Substitutions in a Minibinder to a Bermanella marisrubri Acetyltransferase

The target is a putative acetyltransferase from Bermanella marisrubri.

Target sequence: MLFMDFQTRLLEESDVSQILTLQNLCFPEVEPESDISFINKIKQSPSTCWGVFKDGTLKAYLIAIPWRTGRPLSLDQIDVLCVNPNCLYLHDLAVLPEMRGTGAAQTLLKYFFKALLKKKFSRAALVAIQGSKPYWERQGFSVQASSNAINEKLASYGSEAFYMEYHCK

Starting binder sequence: MRRLLFRRVRRFPYRGESYRARVFIYLQDDILYVRLRIRSESGREVPEEVRFMAKLYAGSIARAVAAEQ

Computed backbone of the complex, before any changes:
Amino acid sequence: MLFMDFQTRLLEESDVSQILTLQNLCFPEVEPESDISFINKIKQSPSTCWGVFKDGTLKAYLIAIPWRTGRPLSLDQIDVLCVNPNCLYLHDLAVLPEMRGTGAAQTLLKYFFKALLKKKFSRAALVAIQGSKPYWERQGFSVQASSNAINEKLASYGSEAFYMEYHCK
Amino acid sequence: MRRLLFRRVRRFPYRGESYRARVFIYLQDDILYVRLRIRSESGREVPEEVRFMAKLYAGSIARAVAAEQ
């Protein structure tokens, strides 16, 4: 449960500088995604990107885009769009350590799953990195059988990564 | 089976120079791939500001092409 002073809203292009800052704080071991990549994703799917703010300061965010199952994105892949999406792809979920235990991630995921249903997709998909696989399993995601194409995309993450899907009930 | 769907050239004036951005949009398996090539018309290095503007432009073209599919 989030404190009353936090506000959750859709992200805008003007939020990207704060997104970059939060990315560096949350993922210091991962090559940072560019401002253009975030701008393009927000413009591509403005109704599926959310932030949690306190006093105008971004504390957590979730970036999602309509996409195709079985086609995970490479890290910092900005050169692609999907024309016939069949899933909602959870590209990024970042929560500042100070926000742990506040319900920020749960609030963002609630919005994500509501958007999944509103868009009438039967599946969600993501790539789990940095030991996050058990967290996503608890959220109902499961590792999918790999292919050569999937493995090539996973290799871009530089560490152990898993392509996972959620199937609507 | 990557198929070229769209090609556009746009020039960007910046600090007295002209830069040419070529955007190519390909379709394969329901994914649009965007390729962007930028060069100075005078052979100079392309400034980061021009790269940023050209990438924004390429993104807008890609979204417009996707909407027409």
């Amino acid at each position: 449960m989030l404190f009353m002073d936090f506000q959750t809203r859709l992200l805008e292009e003007s939020d990207v500088s704060q997104i970059l800052t939060l990315q560096n704080l949350c993922f210091p071991e991962v090559e940072p995604e560019s401002d253009i990549s975030f701008i393009n994703k927000i413009k591509q799917s403005p109704s599926t990107c959310w932030g949690v703010f306190k006093d105008g300061t971004l504390k957590a965010y979730l970036i999602a885009i309509p996409w195709r199952t079985g086609r995970p994105l490479s890290l910092d892949q900005i050169d692609v769009l999907c024309v016939n999406p069949n899933c909602l792809y959870l590209h990024d979920l970042a929560v500042l350590p100070e926000m742990r235990g506040t319900g920020a991630a749960q609030t963002l995921l609630k919005y994500f799953f509501k958007a999944l249903l509103k868009k009438k997709f039967s599946r969600a998909a993501l790539v789990a990195i940095q030991g996050s696989k058990p967290y996503w399993e608890r959220q109902g995601f499961s590792v999918q059988a790999s292919s050569n194409a999937i493995n090539e995309k996973l290799a871009s993450y530089g560490s152990e990564a898993f392509y996972m899907e959620y199937h609507c009930k | 089976m990557r198929r070229l769907l769209f090609r556009r050239v746009r020039r960007f004036p910046y600090r007295g120079e002209s830069y040419r951005a070529r955007v190519f949009i390909y379709l394969q398996d329901d994914i649009l791939y965007v390729r962007l090539r930028i060069r100075s018309e005078s052979g100079r290095e392309v400034p980061e500001e021009v790269r940023f503007m050209a990438k924004l432009y390429a993104g807008s073209i890609a979204r417009a092409v996707a909407a027409e599919q």

All structures and changes in binding described here are computed predictions, not measurements.

Binding to the target under Arg63Met is predicted to be impaired. Arg63, on the binder's helix, donates a hydrogen bond to target Asn40 and lies against Lys43, Gln44 and Leu81. Methionine removes a positive charge from beside Lys43, which ought to help, but also gives up the hydrogen bond. The mutant cannot be placed reliably on the target, so the balance of these effects is unclear. The starting design remains the incumbent, the best design so far.

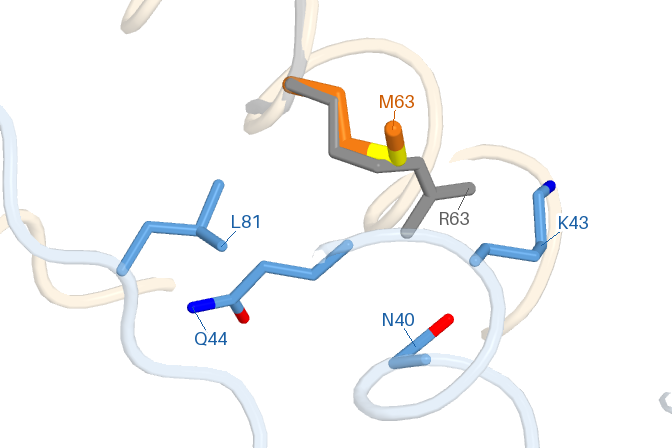
Arg63Met near target Asn40, Lys43, Gln44 and Leu81, with the old side chain in gray, the new one in orange and target residues in blue. Throughout, dashed lines are the polar contacts of just the one model drawn; the text counts only contacts that most of the models share.

The Lys55Asn substitution is predicted to leave affinity about the same. Lys55, also on the binder's helix, rests against target Ile36, and the shorter, uncharged asparagine still reaches it. In this design the contact seems to need no positive charge. With nothing gained, Lys55 stays.

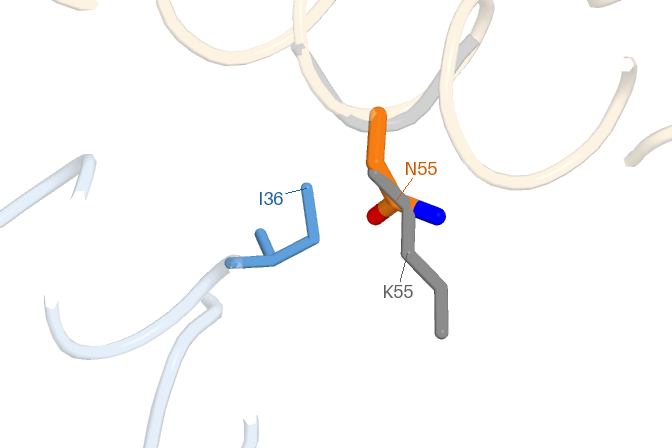
Lys55Asn beside target Ile36.

Engineered into the incumbent, Ile31Val+Gln69His loosens predicted binding. Ile31, on the binder's third strand, nestles against target Trp67, Val80 and Cys82, while the terminal Gln69 touches target Val83. Valine offers one carbon fewer to a hydrophobic patch, and histidine replaces a flexible amide with a ring. No dependable model of the complex emerges, and the loss cannot be assigned to either substitution from this mutant alone. Both are dropped.

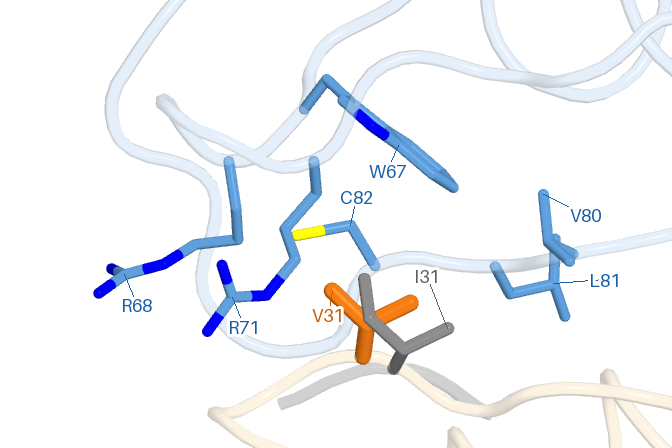
Ile31Val among target Trp67, Arg68, Arg71, Val80, Leu81 and Cys82.

Predicted binding under Val34Ile is improved. Binder residue 34 lies on the same strand, touches target Asp79 and pairs with it through a backbone hydrogen bond. Both interactions persist, so the contacts do not explain the gain. Isoleucine keeps the beta branching that suits a strand, and its extra carbon may fill space a little better. This mutant becomes the incumbent.

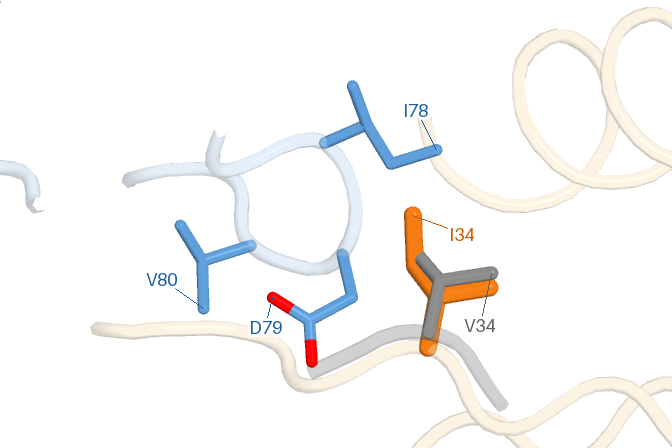
Val34Ile beside target Ile78, Asp79 and Val80.

The Glu48His substitution severely compromises predicted affinity, and the mutant has no convincing position on the target. Glu48 sits on the binder's helix without any lasting target contact, so no direct interaction accounts for the loss. Glutamate favors helices more than histidine does, and its charge may help stabilize this arginine-rich binder, but that is conjecture. Glu48 is kept.

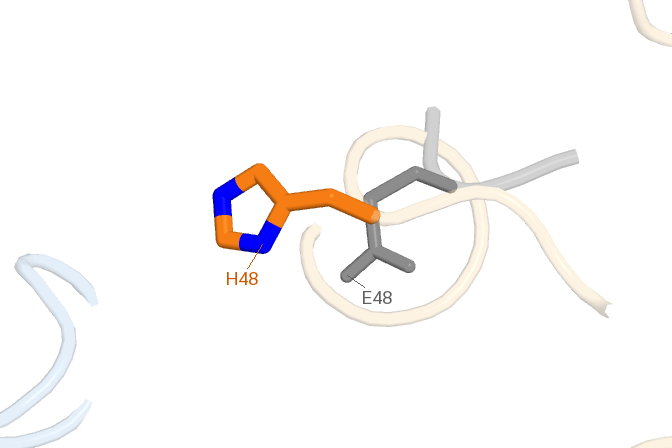
Glu48His, with no target residue near enough to be drawn.

Introduced into the Ile34 incumbent, Arg63Met weakens predicted binding. Here Arg63 touches only target Lys43, despite their like charges. Methionine keeps that contact, and binder Ser60 gains a hydrogen bond to Lys43. These apparently favorable changes do not explain the result, although they suggest that relieving the repulsion is not enough by itself. The incumbent stands.

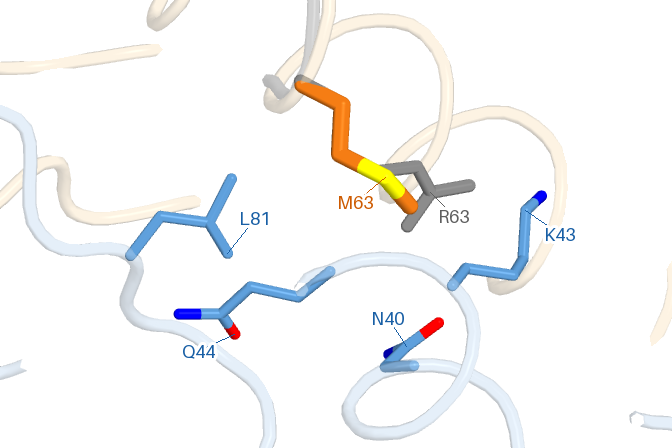
Arg63Met near target Asn40, Lys43, Gln44 and Leu81.

Binding under Gln69His is predicted to be essentially preserved. Histidine touches target Val83 just as glutamine does, and the end of the binder chain probably has room for either. This casts suspicion on Ile31Val in the earlier double mutant, although the background has since changed. Gln69 is retained.

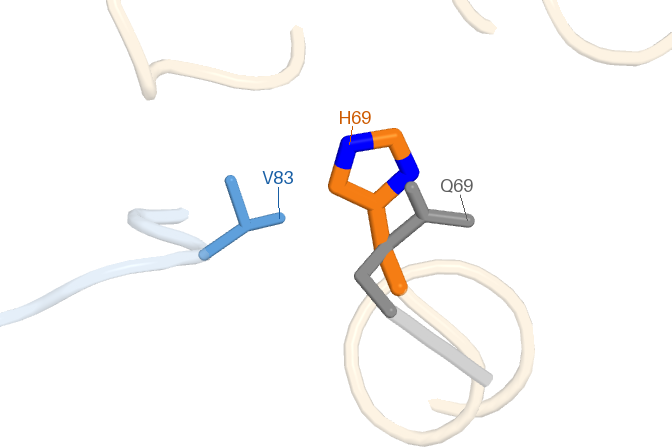
Gln69His beside target Val83.

The Arg63Asn substitution is expected to cost a great deal of affinity. It removes the charge next to target Lys43, but also the long side chain that rests against that residue. Asparagine is short, polar and a poor helix former, any of which could matter. The modelled complex is too uncertain to distinguish among them, and the mutant is discarded.

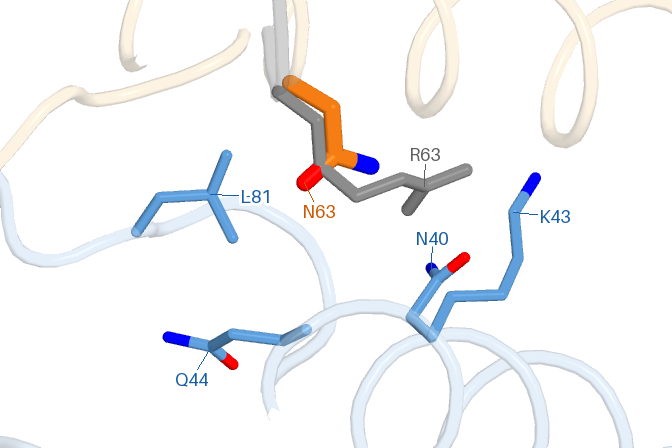
Arg63Asn near target Asn40, Lys43, Gln44 and Leu81.

Placed in the incumbent, Tyr33Asp greatly loosens predicted binding and leaves no trustworthy bound arrangement. Tyr33, on the binder's pairing strand, covers target Val80 and forms a hydrogen bond to Arg71. Aspartate might seem a good partner for arginine, but it is much shorter, offers valine little nonpolar surface and is poorly suited to strands. The tyrosine's reach and ring probably both count, and it stays.

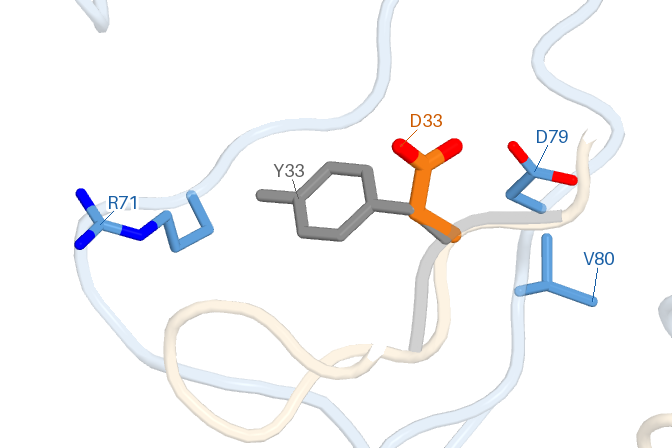
Tyr33Asp near target Arg71, Asp79 and Val80.

Binding under Arg51Glu+Gly59Phe is predicted to improve. Both positions are on the binder's helix. Residue 51 makes no persistent target contact as either arginine or glutamate. Gly59 only grazes target Asn40, whereas Phe59 spreads across Asn40, Gln44 and Leu81. Binder Arg63 now meets Leu81 too, while Leu56 loses touch with target Ile39. An aromatic ring filling the gap above a glycine is an attractive explanation, but Glu51 could contribute indirectly, and the two are not tested apart. Both pass into the new incumbent.

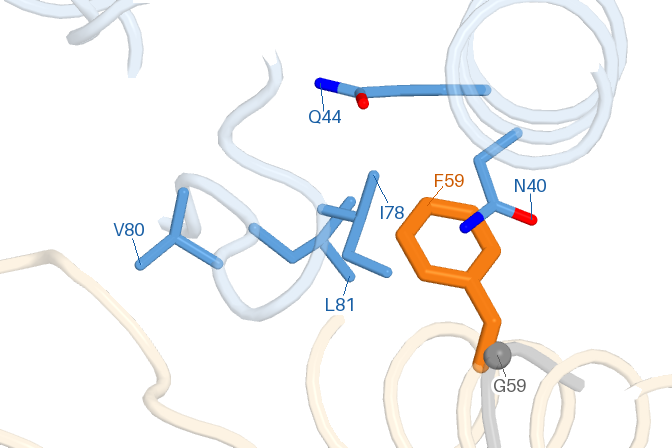
Gly59Phe near target Asn40, Gln44, Ile78, Val80 and Leu81.

The Lys55Asn+Arg63Met combination sharply compromises predicted affinity. In the incumbent, Lys55 touches target Ile36, and Arg63 lies against Leu81 with its charge close to Lys43. The mutant loses two long, positively charged side chains from the helix at once. Its placement on the target is unresolved, so this result does not show whether one substitution or their combination is responsible. The pair is not adopted.

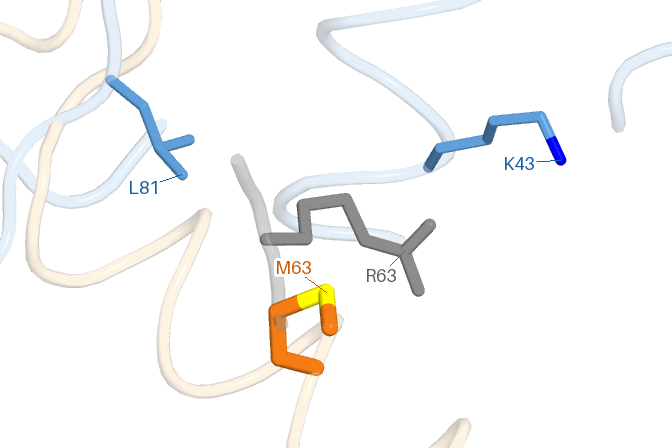
Arg63Met near target Lys43 and Leu81, with the mutant laid onto the earlier design's pose.

Engineered into the incumbent, Asp29Glu+Lys55Ser greatly weakens predicted binding. Asp29, in the loop before the binder's pairing strand, has a hydrogen bond to target Arg71 that involves backbone, and the longer glutamate forms a salt bridge instead. Ser55 still touches target Ile36. The contacts give no clear reason for the loss, though serine has less nonpolar surface and less helical preference than lysine. A new salt bridge evidently does not guarantee a better design, and neither substitution is kept.

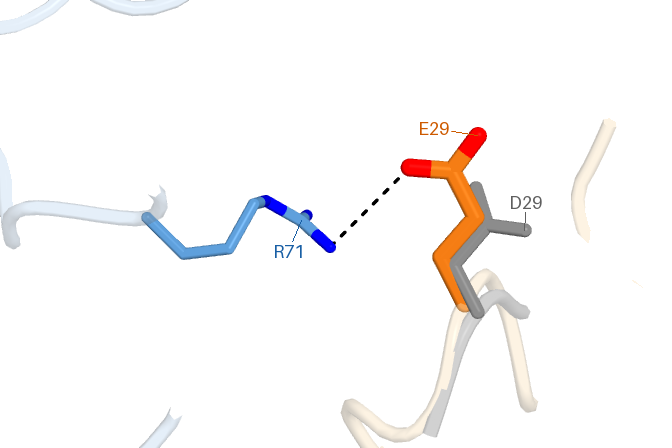
Asp29Glu beside target Arg71.

Predicted binding under Lys55Asn alone is impaired in this incumbent. Asparagine again keeps the contact with target Ile36, but the binder's strand shifts its grip. Ile31 loses target Val80 and Cys82, and Tyr33 trades Val80 for Asp79, while binder Leu27 and Asp30 pick up Val83. A substitution tolerated in the starting design now appears to disturb hydrophobic packing some distance away. Lys55 remains.

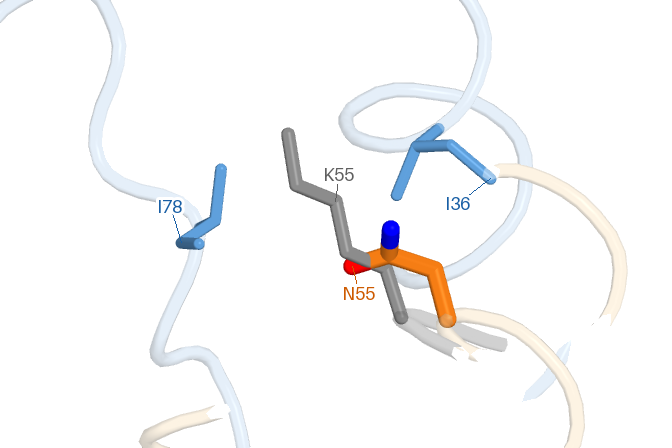
Lys55Asn near target Ile36 and Ile78.

The Ala66Lys substitution spares predicted affinity. Ala66, near the end of the binder's helix, only brushes target Leu81 and Val83. Lysine extends to Cys82 and Val83 and donates a hydrogen bond to the Cys82 backbone. The cost of ordering a flexible side chain and drawing it out of water may cancel these gains. The incumbent keeps Ala66.

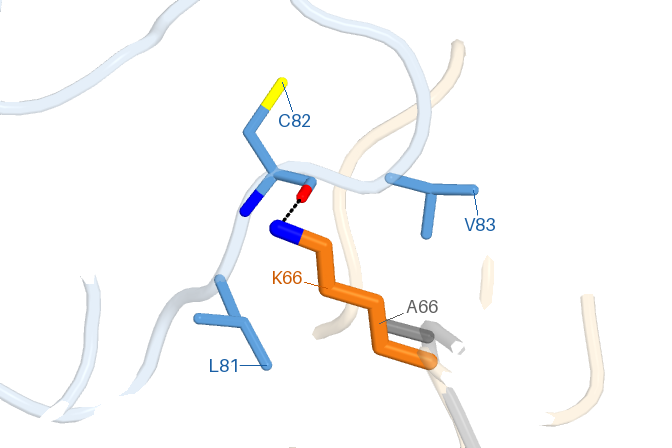
Ala66Lys near target Leu81, Cys82 and Val83.

Introduced into the incumbent, Arg63Trp loosens predicted binding by a wide margin. Tryptophan removes the charge near target Lys43, keeps the contact with Leu81 and adds Gln44. However, binder Phe59, one helical turn away, loses its own contact with Gln44. The two rigid rings may be competing for the same space. The mutant is set aside.

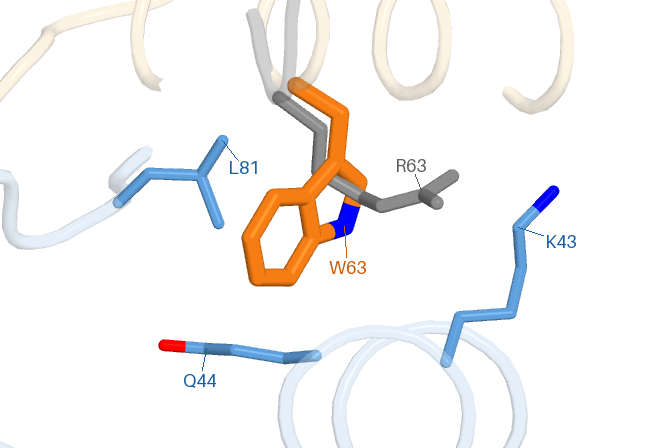
Arg63Trp near target Lys43, Gln44 and Leu81.

Binding under Leu56Tyr+Ala62Val is predicted to be severely impaired. On the binder's helix, Leu56 touches target Ile36, whereas Tyr56 also reaches Ile39 and Lys43 and forms a hydrogen bond with Glu13. Val62 presses on target Leu81, which alanine scarcely meets. Meanwhile, binder Phe59 leaves Gln44 and Leu81 for Ile36 and Asp79, and Ile31 loses Cys82. The added bulk seems to displace well-fitted neighbors, though the blame cannot be divided between the substitutions. Neither is carried forward.

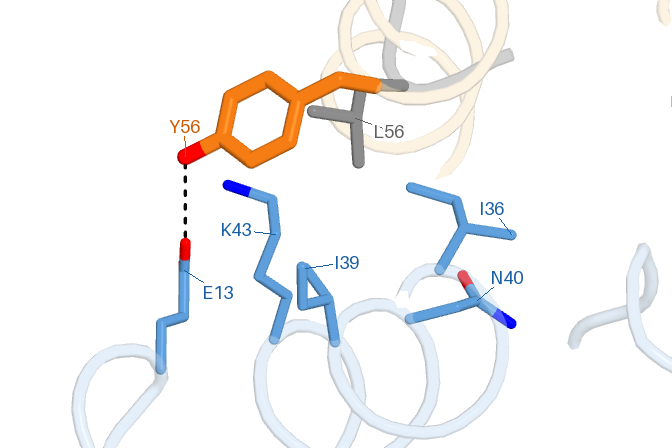
Leu56Tyr near target Glu13, Ile36, Ile39, Asn40 and Lys43.

The Ile31Val substitution on its own greatly reduces predicted affinity. In the incumbent, Ile31 touches target Trp67, Arg68, Val80 and Cys82, but valine retains only Val80. The missing carbon appears to be what lets the side chain reach across this largely hydrophobic patch. The result also fits the earlier loss with Ile31Val+Gln69His. Ile31 stays.

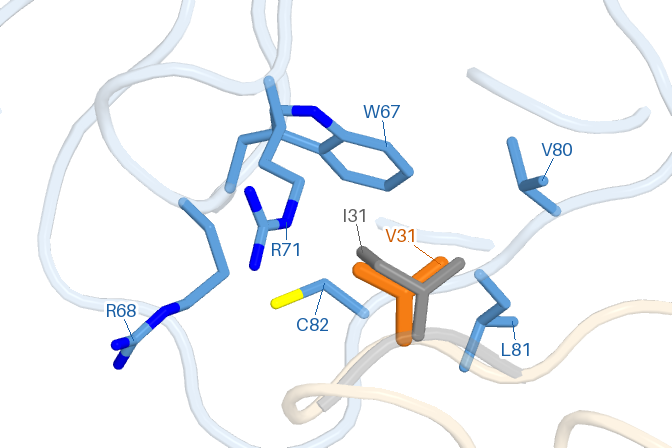
Ile31Val among target Trp67, Arg68, Arg71, Val80, Leu81 and Cys82.

Engineered alone into the incumbent, Arg63Met greatly tightens predicted binding. Arg63 touches target Leu81 while holding its charge near Lys43. Methionine lies against Lys43, Gln44 and Leu81 without that repulsion, and binder Leu56 regains target Ile39. The same substitution is unfavorable before Glu51 and Phe59 are present, which suggests that the phenylalanine completes a surface against which a slender, flexible side chain can settle. The earlier loss with Lys55Asn+Arg63Met now points to Asn55, the only difference between that mutant and this one. Met63 is adopted.

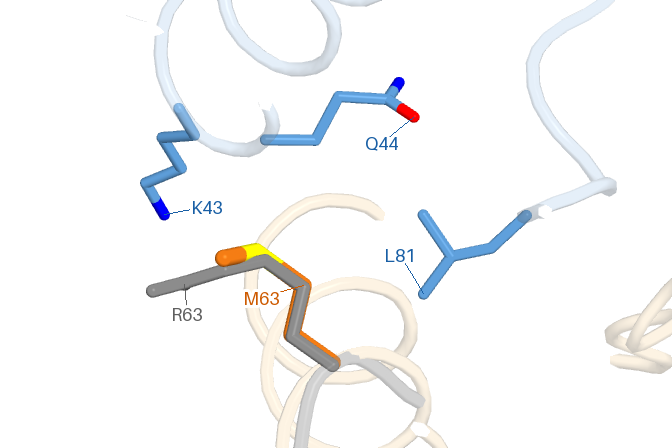
Arg63Met near target Lys43, Gln44 and Leu81.

This last mutant is the best design overall. It carries Val34Ile+Arg51Glu+Gly59Phe+Arg63Met, has a confidently modelled interface and is predicted to bind far better than the starting design.

Final binder sequence: MRRLLFRRVRRFPYRGESYRARVFIYLQDDILYIRLRIRSESGREVPEEVEFMAKLYAFSIAMAVAAEQ

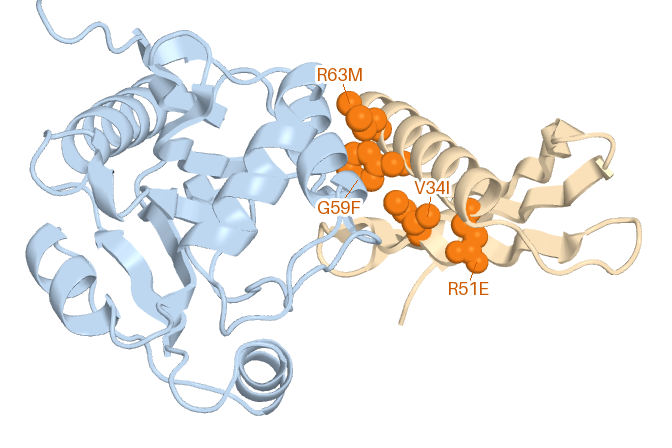
The final complex, with the target in pale blue, the binder in pale orange and the side chains that differ from the start as orange spheres.

The predictions favor a binder that pairs a strand with the target and lays a helix alongside. Binder Asp30, Leu32 and Ile34 form backbone hydrogen bonds with target Val83, Leu81 and Asp79, respectively. Along this strand, position 31 needs the reach of isoleucine toward Trp67, Val80 and Cys82, position 33 favors tyrosine for Val80 and Arg71, and position 34 prefers isoleucine to valine. In the preceding loop, Asp29 and Asp30 engage target Arg71 and Arg68.

On the binder's helix, Phe52, Lys55 and Leu56 cover target Ile36 and its surroundings, with lysine the favored residue among those tried at 55. The surface formed by target Asn40, Lys43, Gln44 and Leu81 is best served by an aromatic ring at 59, tested only together with Glu51, and a long, flexible, uncharged side chain at 63. Binder positions 66 and 69 tolerate the substitutions tried without benefiting from them.

The predictions argue against shortening binder residues 31, 33 or 55, placing asparagine or tryptophan at 63, enlarging 56 and 62 together, and replacing Glu48 with histidine, even though it lies away from the target. Extra hydrogen bonds and salt bridges count for little unless the surrounding fit holds, and methionine at 63 is favored only in the company of Glu51, Lys55 and Phe59.